The target was a GNAT family acetyltransferase with the sequence: MKIEQAKTRDHPTLISLWEASVRATHHFLPEAEIDVLKPLILEHYFAAVDLVCARDETGIAGFCGVHDGNIEMLFLAPEARGRGIGRLLVAHAISRQGATRVDVNEQNAQALGFYQRMGFVVTGRSPLDGQGKPYPLLHMVLADFEKV

The starting design was a minibinder of 63 residues: SKQREKNMKTLMKLVAIFKIIEFLIKLFGGELREELEKLKKEVHNEIRKFIYKYFPDLIRGDN

Folding the sequences together gives this model.
């Protein structure tokens, strides 16, 4: 398993991986919304973040997007989950991509625990999400960075 | 939901602005094209910011 910078020629594979992950985990979303966002993420989001992928002999197993020290995207292929690939991607984000921050839904105890094990600590809370709904967002910062 | 539909419409307006900039880049060269390329990068980032804020469930991944 190699962690490497994604190239523009990888973007079609990354957006397909995004779509597969979203469809596997977001059964309540309208398919039309996924179809609208897919080309926009491909064309605009990928151009605006530092993209890194996990690759082996079978292909790309996951990717991570960092912007301005914030981990904004973390996606694994559904079949690649539970293999420690998320840990490798986040460790690379910290050591090589300048990542110091991440946001996690308060209700997502699994993701919260994962980032805590990676060295992030909760430093803030937004009681409403970006749509004004009561889904609190925890703001996390890498502990050693904050103390320096 | 009505709010999510409104957010989608706003996002599509940002995309329309981006497409206008792309068209203008094809028409101009020199200094003006360079300024339009910088503006294009800024609009990519505004689209990113909007998606991250208003469609976080589709971006952050729960993975």
């Amino acid at each position: 398993m190699k962690i490497e910078q994604a190239k523009t020629r990888d973007h079609p594979t990354l957006i397909s991986l995004w779509e597969a992950s979203v469809r596997a985990t977001h059964h309540f979303l309208p398919e039309a919304e996924i179809d609208v966002l897919k080309p926009l993420i491909l064309e605009h989001y990928f151009a605006a973040v530092d993209l890194v992928c996990a690759r082996d002999e079978t292909g790309i197993a996951g990717f991570c997007g960092v912007h301005d020290g914030n981990i904004e995207m973390l996606f694994l292929a559904p079949e690649a989950r539970g293999r420690g690939i998320g840990r490798l991607l986040v460790a690379h984000a910290i050591s090589r991509q300048g990542a110091t921050r991440v946001d996690v839904n308060e209700q997502n105890a699994q993701a919260l625990g994962f980032y805590q094990r990676m060295g992030f600590v909760v430093t803030g809370r937004s009681p409403l999400d970006g749509q004004g709904k009561p889904y609190p967002l925890l703001h996390m910062v890498l502990a050693d960075f904050e103390k320096v | 939901s009505k709010q999510r539909e409104k957010n989608m419409k706003t996002l599509m307006k940002l995309v329309a602005i981006f497409k206008i900039i792309e068209f203008l880049i094809k028409l101009f060269g020199g200094e003006l094209r360079e300024e339009l390329e910088k503006l294009k990068k800024e609009v990519h980032n505004e689209i990113r910011k909007f998606i991250y804020k208003y469609f976080p469930d589709l971006i952050r991944g729960d993975n």

The site combined a helical stretch of the target, bearing Val36, Leu37, Leu40, His44 and Tyr45, with strands presenting His67, Glu72, Met73 and Leu74. The binder's first helix lay along the helical stretch, its second reached across to Glu72, and its short third helix met Trp18, Val22 and the backbone of Leu74. All structures and effects on binding described here were computed, not measured, with each verdict resting on a prediction model's assessment of the interface.

The first design, Arg4→Tyr/Leu58→Tyr/Ile59→Glu, brought a large predicted loss. In the starting binder, Arg4 formed a salt bridge with target Glu33, Leu58 lay against target Val22, Leu29 and Leu37, and Ile59 against target Ile41, Tyr45 and Met73. The variant could not be placed reliably. A charge among those nonpolar neighbors was a plausible cause, although no swap was tested alone.

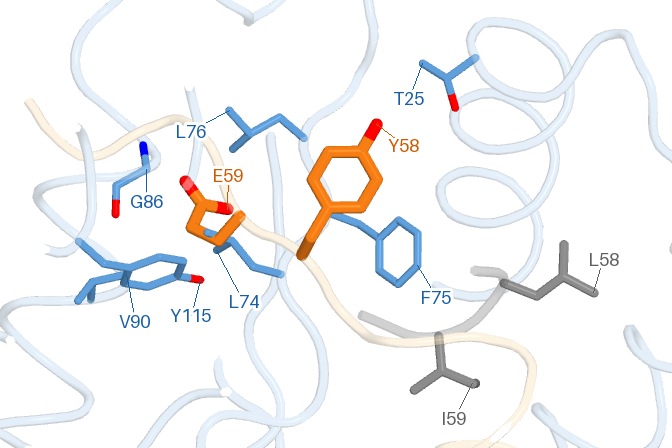
Leu58→Tyr/Ile59→Glu overlaid on the earlier pose near target Leu74, Phe75 and Tyr115, with old side chains gray, new ones orange and target residues blue. Here and below, any dashes link polar atoms that lie close in one sampled model; some don't hold up in repeat predictions, and the text doesn't count them.

Met8→Phe ranked lower than the starting design. The flexible methionine had touched target Glu33, Val36 and Leu37, whereas the ring exchanged Leu37 for Ala32. Binder Arg48 also lost some packing, suggesting that the stiffer side chain disturbed the fit beyond its own surroundings.

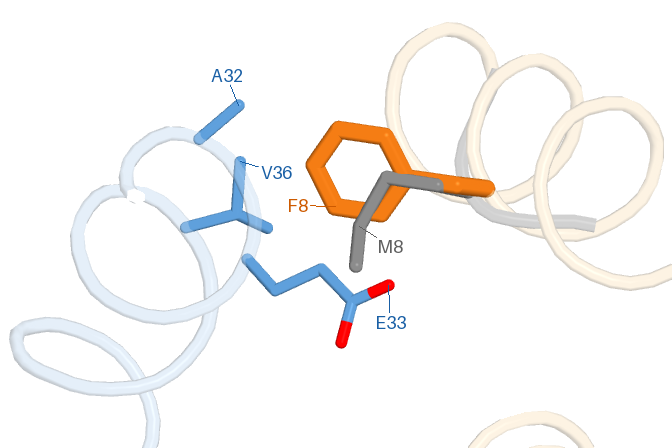
Met8→Phe beside target Ala32, Glu33 and Val36, with the old binder overlaid on the new pose.

Ile47→Ser was predicted to weaken binding greatly. Isoleucine had rested against target His44, while the small, polar serine found no lasting partner, and binder Tyr52 lost its packing against target Tyr45. Nonpolar bulk at position 47 apparently helped seat the second helix.

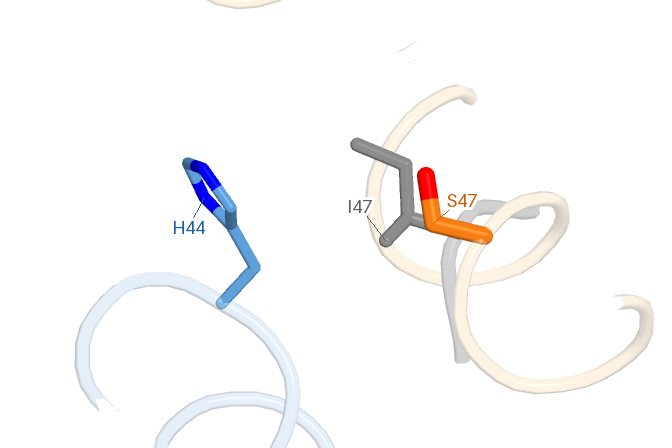
Ile47→Ser beside target His44.

The calculation disfavored Phe18→Leu/Lys53→Arg/Leu58→Ser. Binder position 18 still met target His44, and position 53 still only grazed target Gly130. Ser58 preserved a backbone hydrogen bond to target Trp18 but gave up the leucine's contacts with target Val22, Leu29 and Leu37, making lost hydrophobic packing the likeliest explanation.

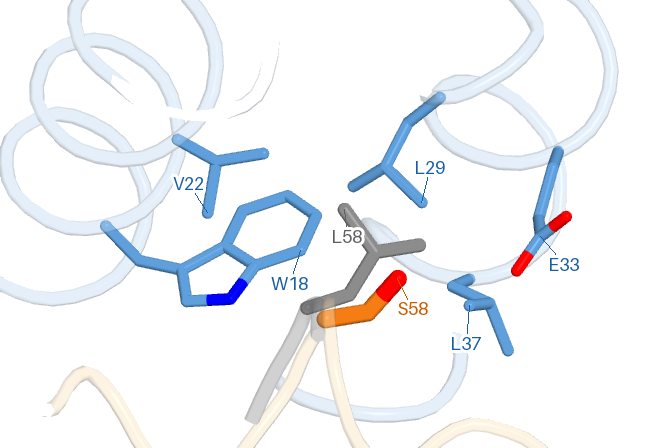
Leu58→Ser among target Trp18, Val22, Leu29 and Leu37.

Arg4→Glu/Leu14→Phe/His44→Gln came out ahead in the prediction and became the running best. Glu4 traded the salt bridge with target Glu33 for one with target Lys133, though it remained near the like charge of Glu33. Binder Gln44 kept a hydrogen bond to target His44 and added one to the backbone of target Glu43, as suits an amide able to both donate and accept. Neither side chain at position 14 steadily touched the target. All three swaps were carried forward, their separate contributions unresolved.

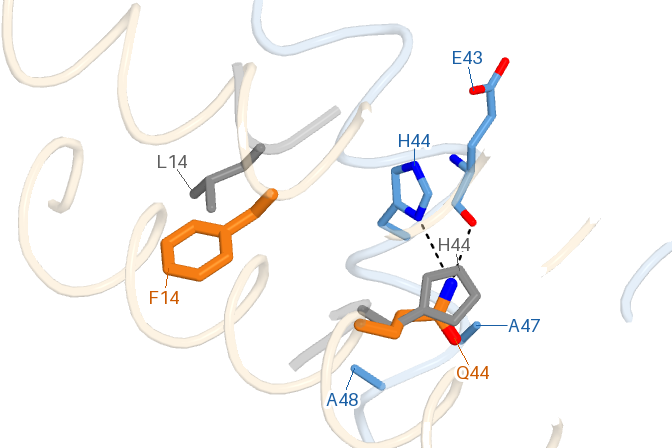
His44→Gln/Leu14→Phe with target Glu43, His44, Ala47 and Ala48.

Against this running best, Arg48→Met/Ile59→Tyr/Gly61→Gln ranked far lower, and no dependable binding geometry emerged. Methionine could not reproduce Arg48's salt bridge to target Glu72 or its hydrogen bond to target His67. The other swaps may have caused crowding, since Ile59 was already packed against the target and Gly61 skimmed target Leu74 and Phe75.

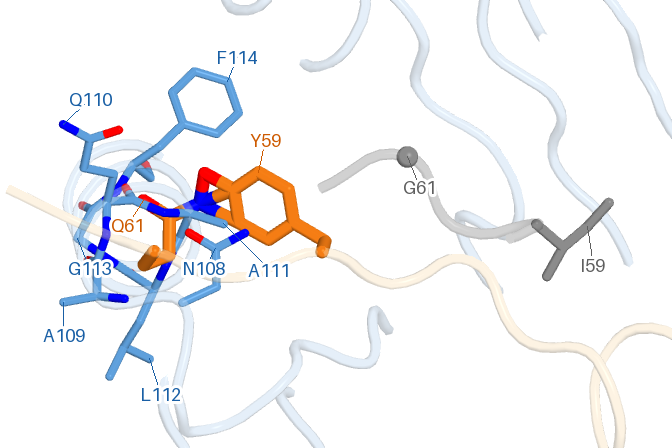
Ile59→Tyr/Gly61→Gln overlaid on the earlier pose near target Asn108, Ala111 and Phe114.

A large predicted loss followed Arg48→Lys/Ile51→Arg/Asp62→Phe. Lys48 retained the positive charge but held none of arginine's contacts, suggesting that the broad guanidinium group mattered. The binder shifted, with Arg51 pairing with target Glu33 and Phe62 settling against target Leu74, Ala111 and Phe114. These new contacts evidently did not make up for the original arrangement.

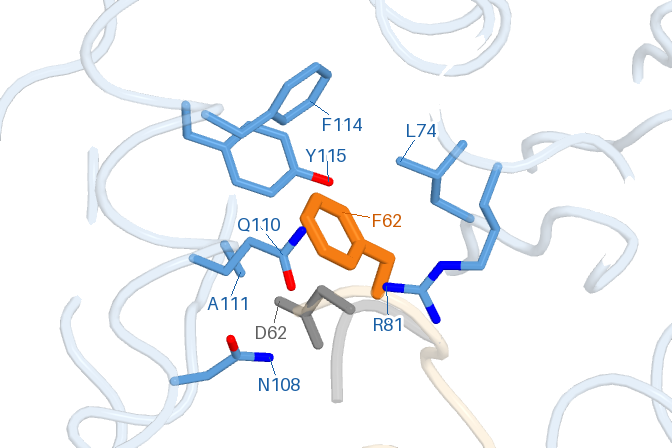
Asp62→Phe among target Leu74, Gln110, Ala111, Phe114 and Tyr115.

Ile51→Met/Asp62→Asn/Asn63→Gln left the prediction about level, and the running best stood. Met51 kept target Tyr45 and reached Leu40 and Ile41 in place of Leu37. In the binder's tail, the hydrogen bond to target Asn108 passed from position 63 to Asn62, while Gln63 met target Leu74. The changes looked like an even exchange.

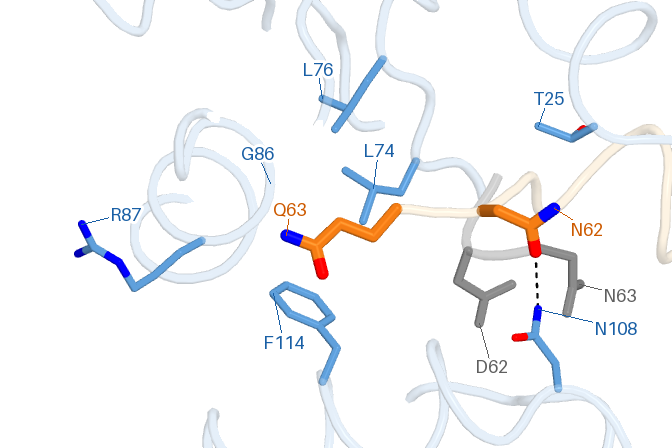
Asp62→Asn/Asn63→Gln near target Leu74, Asn108 and Phe114, with the old binder overlaid on the new pose.

Gln44→Lys/Asp57→Tyr/Asp62→Tyr was strongly disfavored by the calculation. Lys44 touched target Ala48 but lacked glutamine's hydrogen bonds to target Glu43 and His44. Tyr57 exchanged a bond with target Asn105 for bonds with His26 and Glu33, and Tyr62 lay against target Leu74, Ala111 and Phe114. The added aromatic contacts did not rescue the design, whose clearest sacrifice was at position 44.

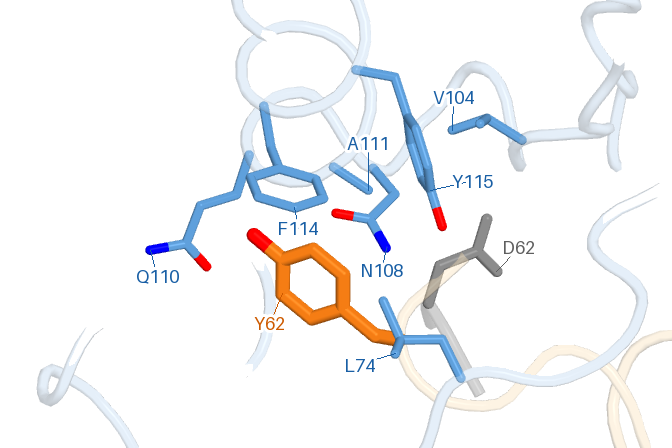
Asp62→Tyr among target Leu74, Asn108, Ala111 and Phe114.

Glu4→Arg/Asn45→Asp/Ile51→Met ranked about even with the running best and was not kept. Arg4 returned to target Glu33 from Lys133, Asp45 maintained the hydrogen bond to target His67, and Met51 spread onto target Leu40 and Ile41. Unless opposing effects canceled, binder position 4 could use either charge, having a partner for each.

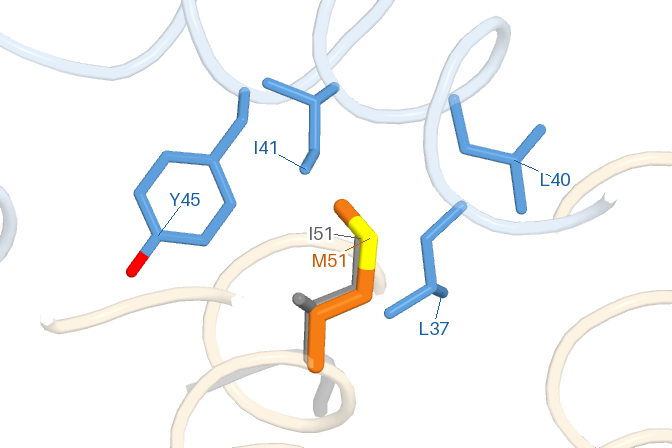
Ile51→Met beside target Leu37, Leu40, Ile41 and Tyr45.

On its own, Asn63→Gln made no appreciable difference to predicted binding and was set aside. The binder's terminal residue replaced a hydrogen bond to target Asn108 with packing against target Leu74 and Phe114, apparently at little cost or benefit.

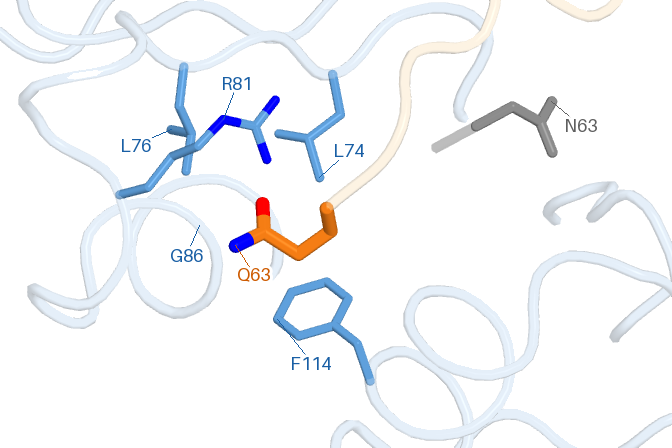
Asn63→Gln near target Leu74 and Phe114, with the old binder overlaid on the new pose.

Val15→Ser/Asn45→Thr/Leu58→Gln came out far behind in the prediction. Ser15 scarcely reached target Leu40, and Thr45 lost the bond to target His67. Gln58 kept the backbone bond to target Trp18 but left Val22 and set a polar amide against the target's Leu29 and Leu37. Making two hydrophobic contact residues polar probably contributed.

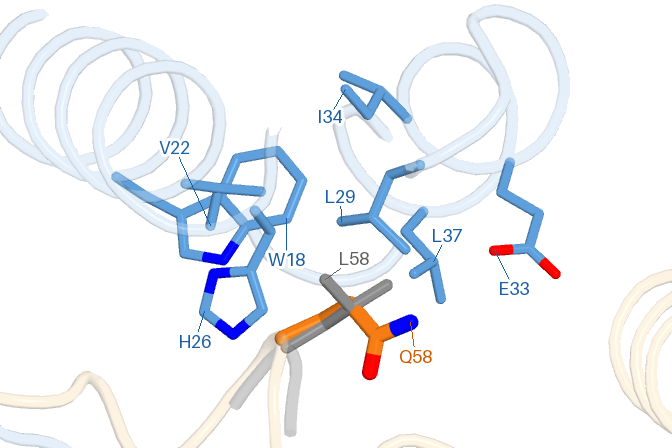
Leu58→Gln among target Trp18, Val22, Leu29 and Leu37.

Leu11→His/Ile59→Val/Arg60→Lys was predicted to weaken binding. His11 still met target Leu40, but with a more polar surface, and binder Val15 lost its contact there. The shorter Val59 no longer reached target Ile41. Lys60 preserved the hydrogen bonds to the backbones of target Leu74 and Asp103, so thinner hydrophobic packing seemed the more likely cause.

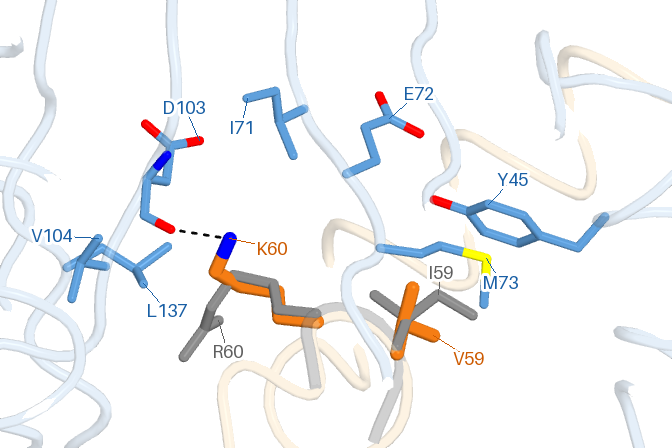
Ile59→Val/Arg60→Lys with target Tyr45, Met73, Asp103 and Leu137.

Leu58→Phe/Ile59→Lys/Arg60→Leu produced a large predicted loss, leaving the binder's placement uncertain. The original residues had joined the third helix to target Trp18, Ile41, Met73, Leu74 and Asp103. As in the first design, an aromatic residue at 58 accompanied a charge at 59, and their effects could not be separated.

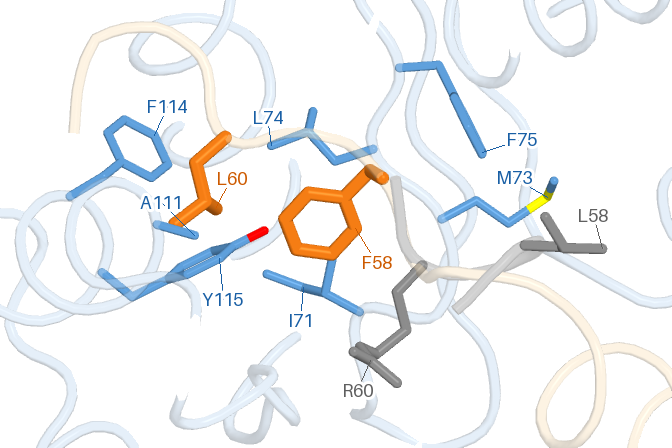
Leu58→Phe/Arg60→Leu overlaid on the earlier pose near target Met73, Leu74, Phe75 and Tyr115.

Gln44→Lys alone ranked far below the running best. Lysine again abandoned target His44 and the Glu43 backbone for a contact with Ala48. This swap could therefore have accounted for its earlier result alongside the two tyrosines, and it suggested that the site preferred a neutral hydrogen-bonding group to a long cation.

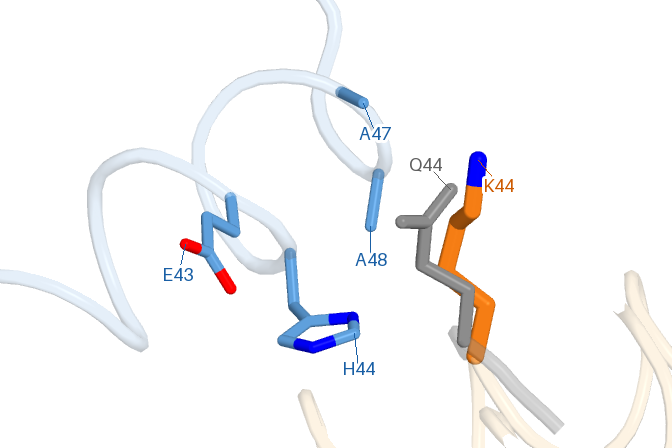
Gln44→Lys with target Glu43, His44, Ala47 and Ala48.

The calculation heavily disfavored Asn45→Ser/Arg48→His/Ile51→Met. Ser45 lost target His67, while His48 and Met51 each retained only target Tyr45. Because Met51 had been tolerated in other designs, suspicion fell on the broken polar links to target His67 and Glu72, which a short, largely neutral histidine was poorly suited to maintain.

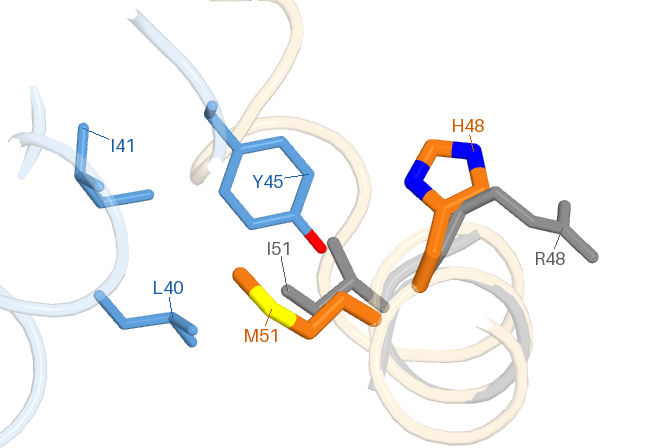
Arg48→His/Ile51→Met near target Leu40, Ile41 and Tyr45, with the old binder overlaid on the new pose.

Ile47→Leu gave a predicted gain and was carried forward in the new running best. With its branch one carbon farther from the backbone, leucine kept target His44 and also reached target Leu40. The binder's first helix gained contacts too, Met8 with target Ala32 and Leu11 with target Val36, although Gln44 lost its bond to target Glu43. Since the two side chains are isomers, the benefit presumably came from shape.

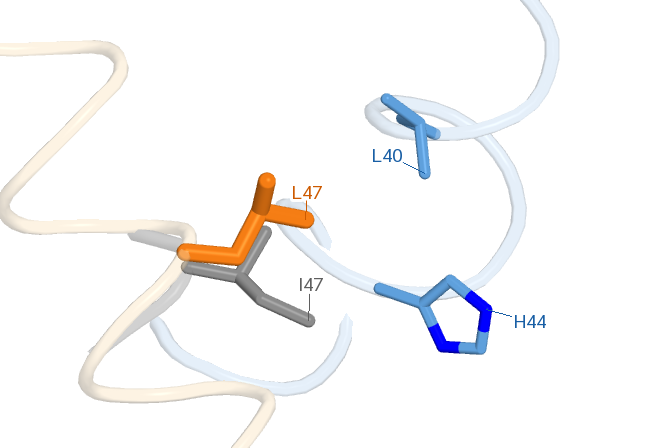
Ile47→Leu beside target Leu40 and His44.

Leu11→Val/Phe18→Asp/Arg48→His fell far behind that design in the prediction. Val11 withdrew from target Val36 and Leu40 and only brushed Leu37, while Asp18 lost the ring's contacts with target Leu40 and His44. His48 hydrogen-bonded to target Tyr45 but missed His67 and Glu72. The binder shifted, plausibly because two helices had lost their footing together.

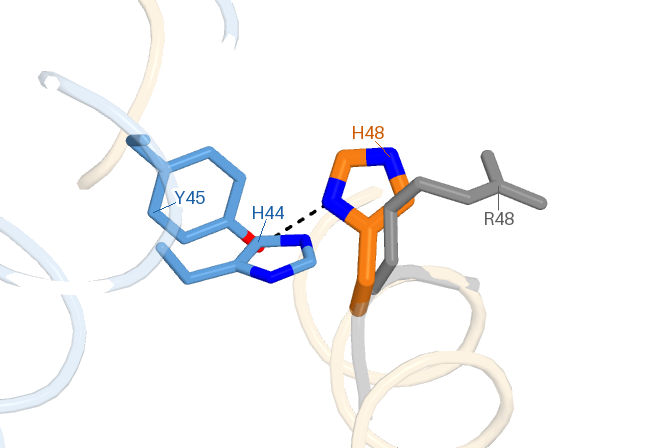
Arg48→His near target His44 and Tyr45, with the old binder overlaid on the new pose.

The best design overall carried Arg4→Glu/Leu14→Phe/His44→Gln/Ile47→Leu and ranked far above the start, with a confidently predicted interface. Its sequence was: SKQEEKNMKTLMKFVAIFKIIEFLIKLFGGELREELEKLKKEVQNELRKFIYKYFPDLIRGDN

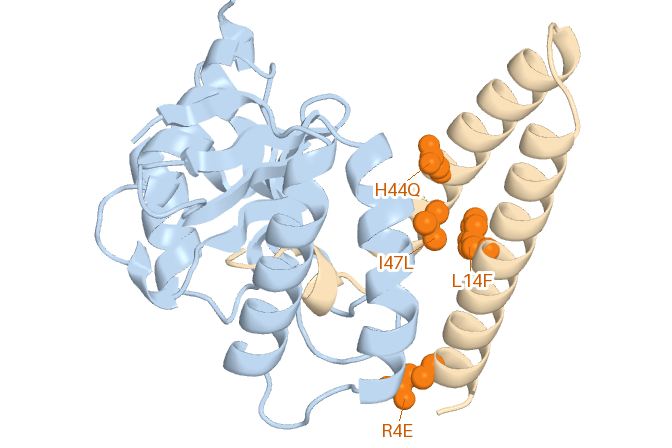
The final complex, with the target pale blue, the binder pale orange and side chains that differ from the start as orange spheres.

The predictions favored a binder that covered target Val36, Leu37, Leu40 and Tyr45 with nonpolar side chains, supplied here by Met8, Leu11, Val15, Phe18, Leu47 and Ile51. Single swaps gave the firmest evidence: leucine over isoleucine and especially serine at binder position 47, methionine over phenylalanine at 8, and glutamine over lysine at 44, facing target His44. Combined swaps pointed less directly to arginine at 48, spanning target His67 and Glu72, and to aliphatic residues at 58 and 59, beside the backbone bond from binder position 60 to target Leu74.

There appeared to be latitude in the charge at binder position 4, in methionine at 51 and in amides at 62 and 63. The designs to avoid, by these predictions, were those that shortened the hydrophobic contact residues or made them polar or charged, or that replaced Arg48. Extra aromatic packing in the binder's tail did not offset the loss of contacts along its second helix.